A tryptophan on one of its strands, with phenylalanines and a leucine on the same face, marks the site addressed here on a NUDIX hydrolase from Plesiomonas. The binder is a nanobody (VHH) of 121 residues. Every structure and binding outcome below comes from prediction, not experiment.

Target sequence: MTHIPSLSSLHSRFNLTLPATHPTMPWRGGAQAAVLIPLVNRPEPTLLLTQRALHLRHHPGQIAFPGGRAEAQDRSPICTALREAQEETGLPPANAEIWGCLPTLSTVSGYQVTPVVALIEPPFTLSADHNEVAGIFEIPLAVLMNPHHYQALRFWRKHKLHTVYAISVQKKFIWGATAAIMRNLMLQIA

Starting nanobody: QVQLQESGGGLVQAGGSLRLSCAASGRTLIILIMGWFRQAPGKEREFVAAISWIIDSTNYADSVKGRFTISRDNAKNTVYLQMNSLKPEDTAVYYCAAIVITEDLESKLYWGQGTQVTVSS

Structure prediction before any mutation:
């Protein structure tokens, strides 16, 4: 059984570790994206994630944090993350207390993805957008906090050594950017 | 352009065994992980087992540990699932899955068409 400090202690640890860099330019859309990293305040804290619908042609069944591309009305990565989470899952922004950001990730297509960490206060009611999402699920934070759950998969391509992280939890398999973000959160609050 | 071809499904009595195979084909394949998922009628597709193509690592769902064994033949780009001590609750369509690195360095999940496994009591 993995010991997990209280959410108050985890919040303090999050703030004491080197802060994530924030964009130096105005948040305007285009090649910018954000995801919400929702820490749910339950007696055993959890992390909320989505699974892409299995009937979709691209990336069916892939596990991801709620999120998407910045749009013209978004004033910050926080706005993008909260808007996308509400659209995909029905999570009300009022239930979210923003802690801050993790380091940005660059996608191969040139997008900069800002992970926005938030404490989510129950009660809330979720409603999946079934056009895009097969399901919404929560994993125990304790699973994320065990470093032995992450596998580092290294490969050579284009003269560089690349790493893709993977983790299995319950009945799900998570890899790529989602697993990397999970690992970065673990490191931030460890 | 990755294609996954499953084989080895069928009907078997409880307590019996089956061996599933899945061959991956495509240009410039860099496979990171191959594995198996299953879906019973009216249920969500669930993870069964996965094997790393790069490191010596396997993962199993709790419901199949000790009964199923995943293995690989890197030369044939083929993953196998040896299913022993089969139970009626193992009845499902079994899907091969592969995480492959594209030429753009993006990791993508590919699915096979599925093969039916039916376990009679």
């Amino acid at each position: 059984m993995t010991h997990i400090p209280s959410l108050s202690s985890l919040h303090s640890r999050f703030n004491l570790t080197l802060p994530a860099t924030h964009p130096t330019m105005p948040w305007r859309g285009g090649a910018q994206a954000a995801v919400l990293i929702p820490l749910v305040n339950r007696p055993e804290p959890t992390l909320l994630l989505t699974q892409r619908a299995l009937h979709l042609r691209h990336h069916p069944g892939q596990i991801a944090f709620p999120g998407g591309r910045a749009e013209a009305q978004d004033r910050s990565p926080i706005c993008t993350a909260l808007r996308e989470a509400q659209e995909e899952t029905g999570l009300p922004p009022a239930n979210a207390e923003i802690w801050g950001c993790l380091p940005t990730l660059s996608t191969v297509s040139g997008y900069q993805v800002t992970p926005v960490v938030a404490l989510i206060e129950p009660p809330f009611t979720l409603s999946a957008d079934h056009n895009e999402v097969a399901g919404i699920f929560e994993i125990p934070l304790a699973v994320l906090m065990n470093p032995h759950h992450y596998q580092a998969l290294r490969f050579w391509r284009k003269h560089k050594l690349h790493t893709v992280y993977a983790i299995s939890v319950q009945k799900k398999f998570i890899w790529g950017a989602t697993a990397a973000i999970m690992r970065n959160l673990m490191l931030q609050i460890a | 352009q990755v294609q996954l071809q499953e084989s080895g499904g069928g009907l078997v009595q409880a307590g019996g065994s089956l061996r599933l195979s899945c061959a991956a084909s495509g240009r410039t394949l860099i496979i990171l992980i191959m594995g198996w998922f299953r879906q019973a009628p009216g249920k969500e597709r669930e993870f069964v087992a996965a094997i790393s193509w790069i490191i010596d690592s396997t993962n199993y769902a709790d419901s199949v540990k000790g009964r199923f064994t995943i293995s690989r033949d890197n030369a044939k780009n083929t993953v196998y699932l040896q299913m022993n001590s089969l139970k009626p609750e193992d009845t499902a369509v079994y899907y091969c899955a592969a995480i492959v690195i594209t030429e753009d360095l993006e990791s993508k999940l590919y699915w096979g068409q599925g093969t039916q496994v039916t376990v009679s009591s």

Numbering is sequential along each chain and follows no antibody scheme. At the start, the nanobody's CDRs cover target L153, F155, V164, F173 and W175, while its framework E44 and E46 form salt bridges with target K172 and K171. Each variant is built on, and compared with, the best design so far, called the incumbent. Mutations are always in the nanobody.

L105N changes a CDR3 leucine that rests against target R157. Predicted binding holds steady, and the starting design remains the incumbent. The asparagine stays against R157 and adds a hydrogen bond to it, while nanobody W111 loses its packing with target P60. A polar residue appears to serve as well as a greasy one here.

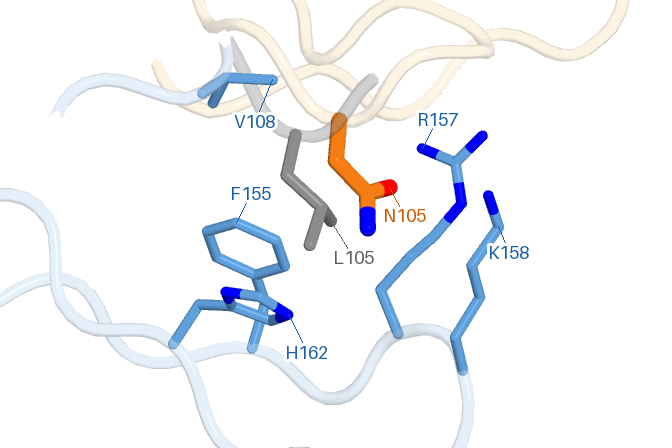
L105N near target R157, with the old side chain in gray, the new one in orange and target residues in blue. Throughout, dashed lines are the polar contacts of just the one model drawn; a bond that most other predictions lack is treated as absent in the text.

S52L enlarges a CDR2 serine that only grazes target L153. The predicted effect on affinity is strongly detrimental, and the mutation is dropped. The variant cannot be placed reliably on the target. Leucine might seem a natural partner for L153, but there is probably too little room for it.

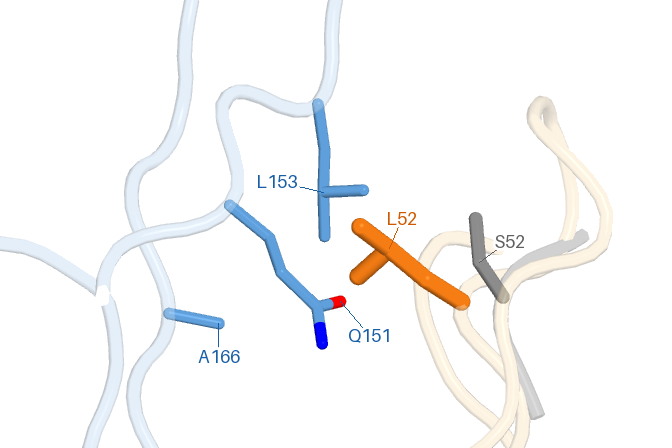
S52L laid onto the earlier design's pose, with target Q151, L153 and A166.

L32P and E106K come together. CDR1 L32 lies against target F155 and V164, and CDR3 E106 brushes target H59 and V108. The computed verdict is severely unfavorable, and neither is kept. No dependable pose emerges. Proline could distort CDR1 and the charge reversal could disturb CDR3, but the two effects cannot be separated.

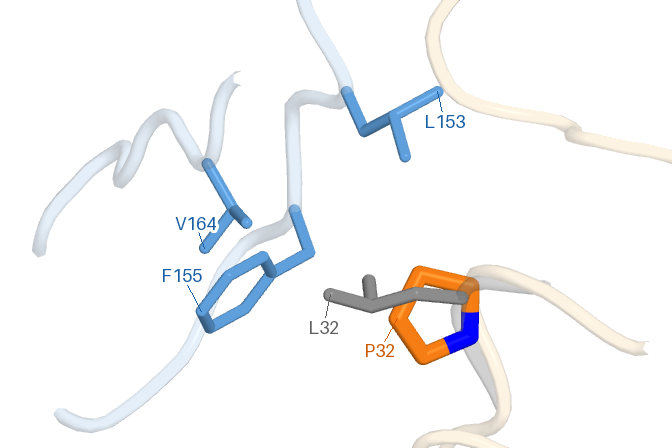
L32P laid onto the earlier design's pose, with target L153, F155 and V164.

L109M replaces a CDR3 leucine that leans on target W175. With it in place, the binder is predicted to outperform the incumbent, and it becomes the new one. Methionine keeps the same partner, so the contacts alone do not explain the gain. Its flexible, unbranched chain may fit the indole ring more closely.

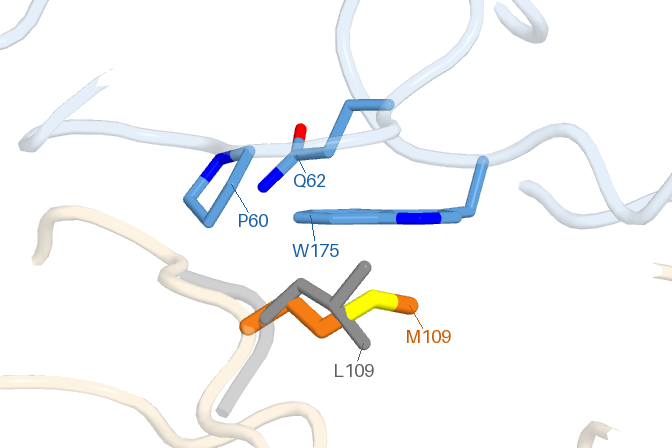
L109M with target P60, Q62 and W175.

S52T adds a methyl group to the CDR2 serine, which sits at the fringe of target Q151 and L153. The variant is expected to bind far worse and is discarded. Threonine does reach L153, but nanobody I54 loses that same residue, and A50 and F47 lose target F173 and K172, respectively. As with leucine, extra bulk at position 52 seems to upset the surrounding fit.

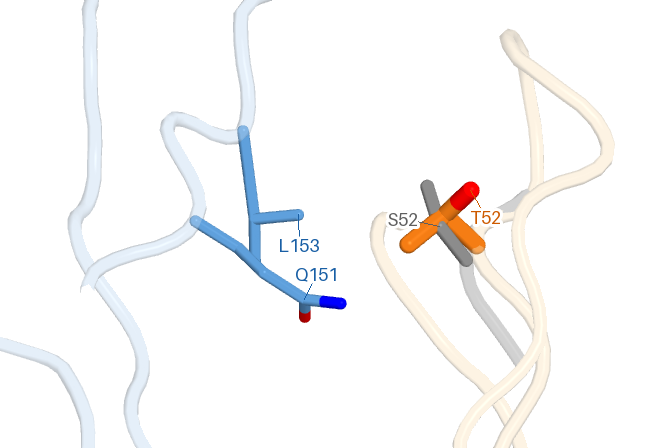
S52T with target Q151 and L153.

D104S removes the charge from a CDR3 aspartate lying against target V108. Modelled binding is about level with the incumbent's, so the aspartate stays. Serine makes only glancing contact with V108, which suggests that neither the charge nor the packing contributes much.

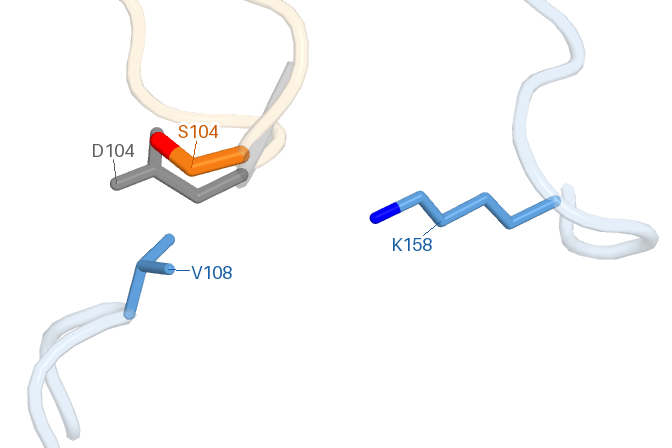
D104S with target V108 and K158.

I30L and S107P pair a change in CDR1, where I30 contacts target R157, with one in CDR3, where S107 now just skims target H59 and W175. The predicted effect on affinity is beneficial, and both are carried forward. L30 settles on target F155 and P107 on target V164, although nanobody N59 loses a hydrogen bond to target Q151. Fuller cover of the hydrophobic face, or a loop stiffened by proline, could account for the gain, and neither mutation can claim it alone.

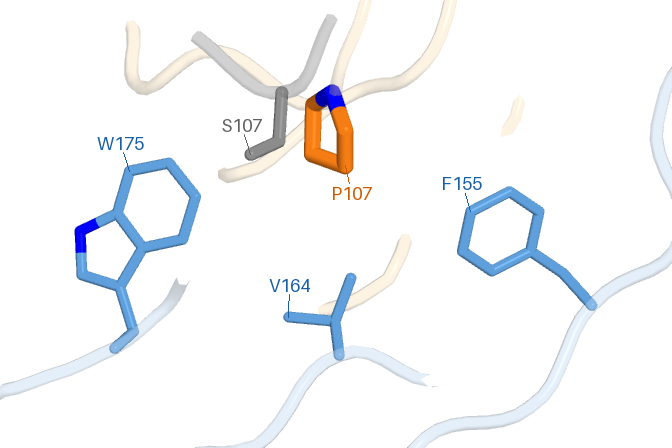
S107P with target F155, V164 and W175.

I54W and P107M enlarge the CDR2 isoleucine on target L153 and the CDR3 proline on target V164. The pair is computed to be highly detrimental and is rejected. W54 leaves L153 and scarcely reaches target R154, whereas M107 contacts both V164 and W175, and nanobody S57 gains a hydrogen bond to target Q151. Losing the L153 contact, the proline's rigidity, or both may outweigh these additions.

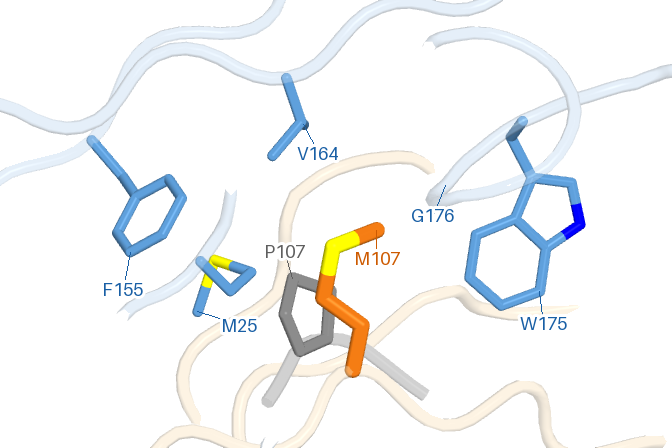
P107M with target F155, V164 and W175.

L105G strips the side chain from a CDR3 position that now only grazes target R157. The binder is predicted to match the incumbent, which is retained. Glycine lies loosely near target V108 and R157, and nanobody S57 and N59 both gain hydrogen bonds to target Q151. The leucine seems to carry little of the interface.

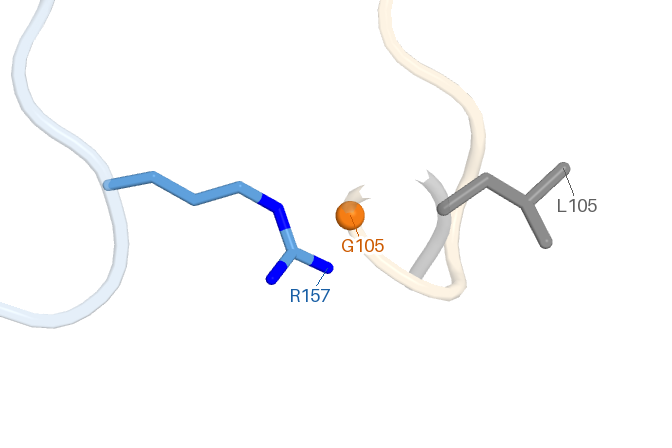
L105G beside target R157.

L32F and D104R alter the CDR1 leucine on target F155 and V164 and a CDR3 aspartate that by now has no stable partner. Predicted binding is far worse, and both are set aside. The complex has no trustworthy pose. The ring may crowd the site, or the arginine may be unwelcome near target R157 and K158.

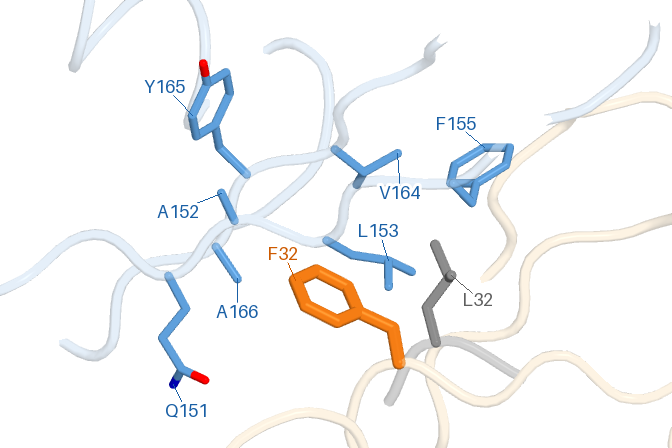
L32F with target L153, F155, V164 and A166.

S57A removes the hydroxyl from a CDR2 serine in marginal contact with target Q151. Computed binding is essentially unchanged, and the mutation is not adopted. Alanine rests against Q151 while nanobody N59 hydrogen-bonds to it, so the serine hydroxyl looks dispensable.

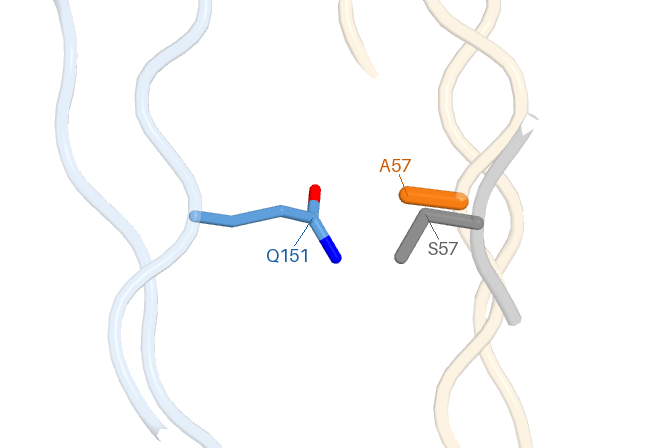
S57A beside target Q151.

A50F and E106W put aromatic rings in place of the CDR2 alanine on target F173 and the CDR3 glutamate on target V108. The expected effect on affinity is detrimental, so the incumbent stands. F50 keeps F173, which nanobody I99 and M109 now also touch, and W106 adds target H162 to V108. However, nanobody I33 loses F173, L32 loses V164 and F47 loses K172. The added bulk, from either ring or both, apparently displaces established contacts.

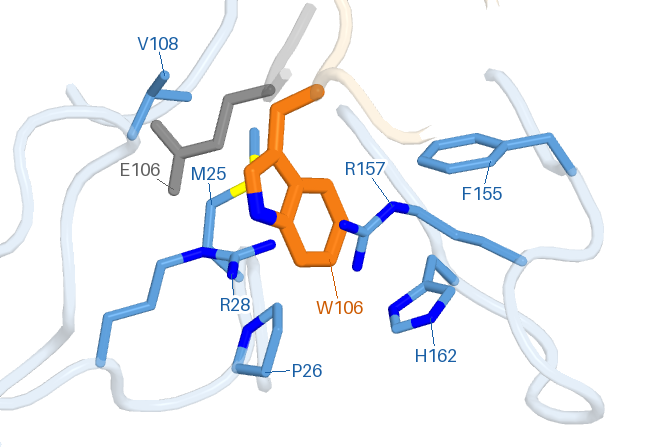
E106W with target V108, R157 and H162.

W53R and E103R place arginine at a CDR2 position with no persistent target contact and at a CDR3 position just touching target R157. The computed verdict is neutral, and neither is kept. R53 remains unengaged, and R103 makes a backbone hydrogen bond to target K158, as the glutamate did in the starting design. Neither side chain seems important to the interface.

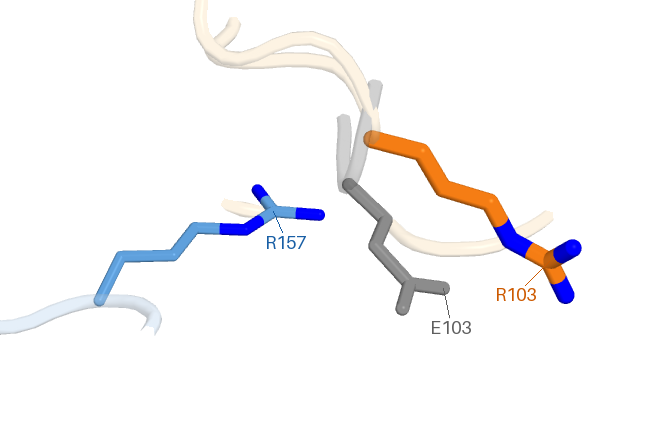
E103R beside target R157.

S57R lengthens the CDR2 serine at the edge of target Q151. The binder is predicted to outperform the incumbent and takes its place. Arginine lies along Q151 and hydrogen-bonds to the backbone of target H148, while nanobody N59 regains its bond to Q151. Alanine also gave both Q151 contacts without benefit, so the longer reach to H148 is the likelier cause.

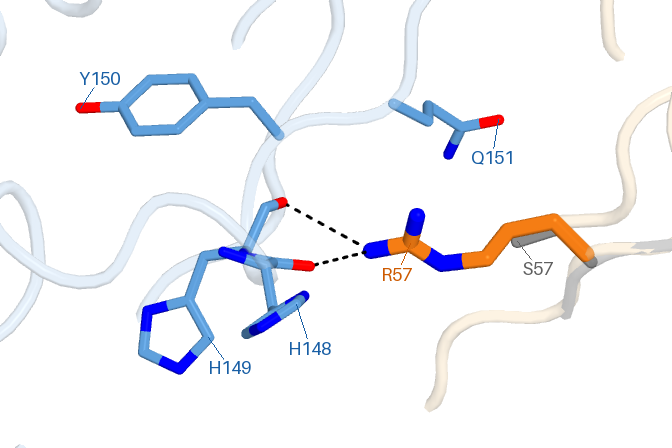
S57R with target H148 and Q151.

L32F and L105Y introduce rings at the CDR1 leucine on target F155 and V164 and the CDR3 leucine now on target V108. This variant is modelled as binding far worse and is dropped. F32 leaves F155 and spreads over target Q151, A152, L153, V164 and A166, and Y105 meets R157. Nanobody L30 shifts from F155 to L153, while I33 loses L153 and A50 loses F173. Position 32 is the natural suspect, since every variant altering it has fared badly, though it has never been changed alone.

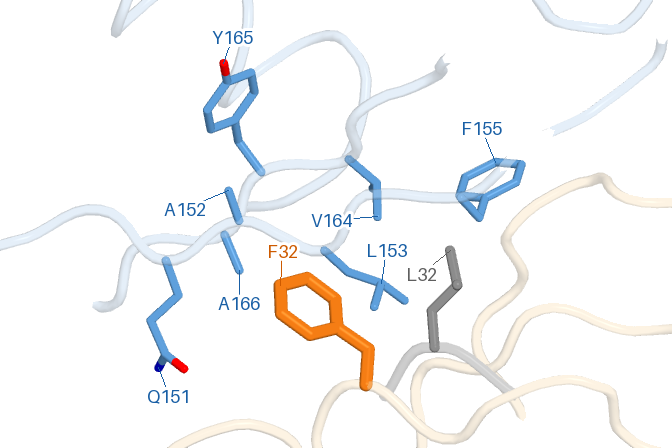
L32F with target Q151, L153, F155, V164 and A166.

L105G, now made in the R57 background, removes the CDR3 leucine resting on target V108. Predicted binding again holds steady, and the leucine stays. Glycine hovers near target R157, and nanobody P107 picks up target V164. The V108 contact appears easy to spare.

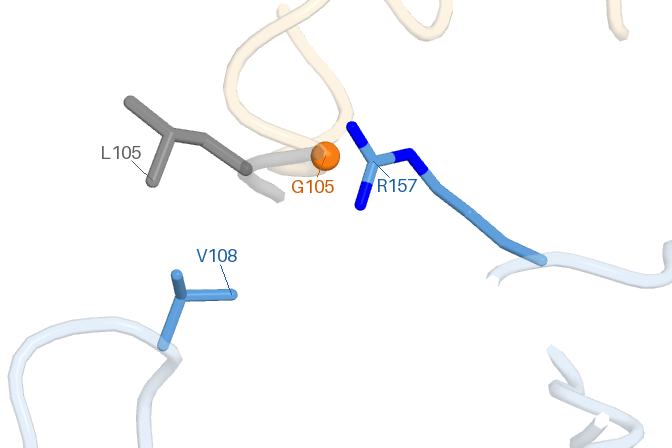
L105G with target V108 and R157.

L30G removes the CDR1 side chain that lies on target F155. Little effect on affinity is expected, and the incumbent is unchanged. Glycine has no lasting contact, but nanobody P107 moves onto F155 and D104 gains a backbone hydrogen bond to target R157. CDR3 may be compensating, which makes L30 look optional in this background.

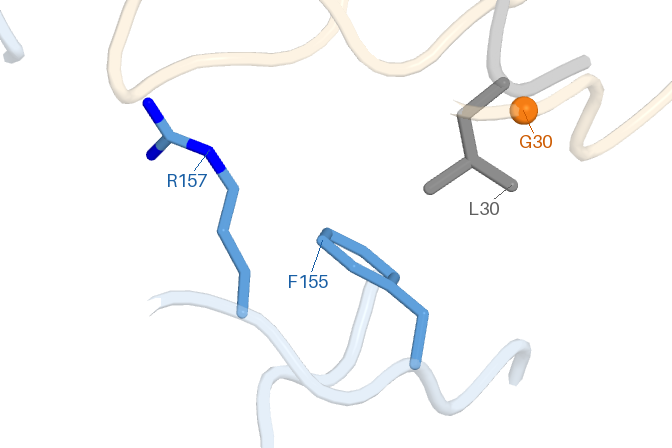
L30G with target F155 and R157.

I99Y swaps the CDR3 isoleucine against target W175 for a larger, polar aromatic residue. The computed verdict is strongly detrimental, and the mutation is rejected. No credible pose is found. Tyrosine probably cannot be accommodated beside target W175 and F173, where a compact aliphatic side chain fits.

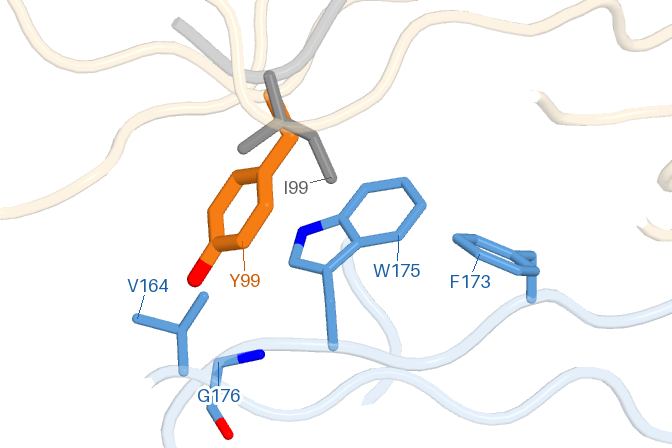
I99Y with target V164, F173, W175 and G176.

The best design overall carries I30L, S57R, S107P and L109M. It is predicted to bind far better than the starting nanobody, and its interface is modelled with confidence.

Final nanobody: QVQLQESGGGLVQAGGSLRLSCAASGRTLLILIMGWFRQAPGKEREFVAAISWIIDRTNYADSVKGRFTISRDNAKNTVYLQMNSLKPEDTAVYYCAAIVITEDLEPKMYWGQGTQVTVSS

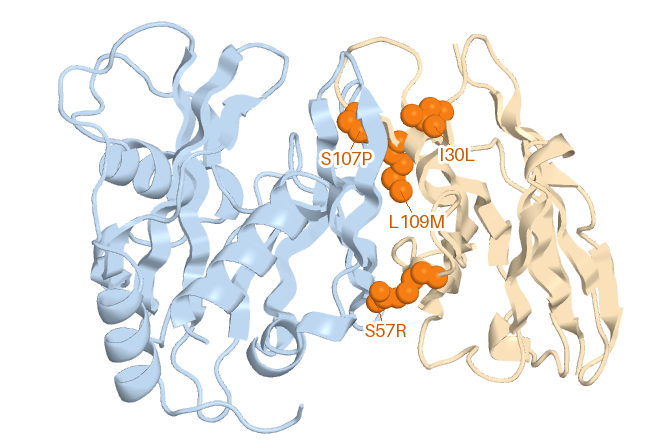
The final complex, with the target in pale blue, the nanobody in pale orange and the side chains that differ from the start as orange spheres.

The predictions favor a binder that covers this target's hydrophobic face with modestly sized, mostly aliphatic side chains. Target W175 takes nanobody I99, P107 and M109, with methionine preferred to leucine at 109. Target F155 and V164 take L32, and target L153 takes I33, I54 and I55. Target F173 is enclosed by I33, A50 and framework F37 and F47. At the polar rim, the models favor a long hydrogen-bond donor at 57, reaching the backbone of target H148. They also retain N59 on target Q151 and S168 and the salt bridges from E44 and E46 to target K172 and K171, although no variant tests these residues.

Nanobody positions 30, 53 and 103 to 105 accept at least some substitutions with little predicted change. What the predictions disfavor is added bulk in the core, most clearly threonine or leucine at 52 and tyrosine at 99. Aromatic residues at 32, 50 and 54 also look risky, but that evidence comes only from paired mutations.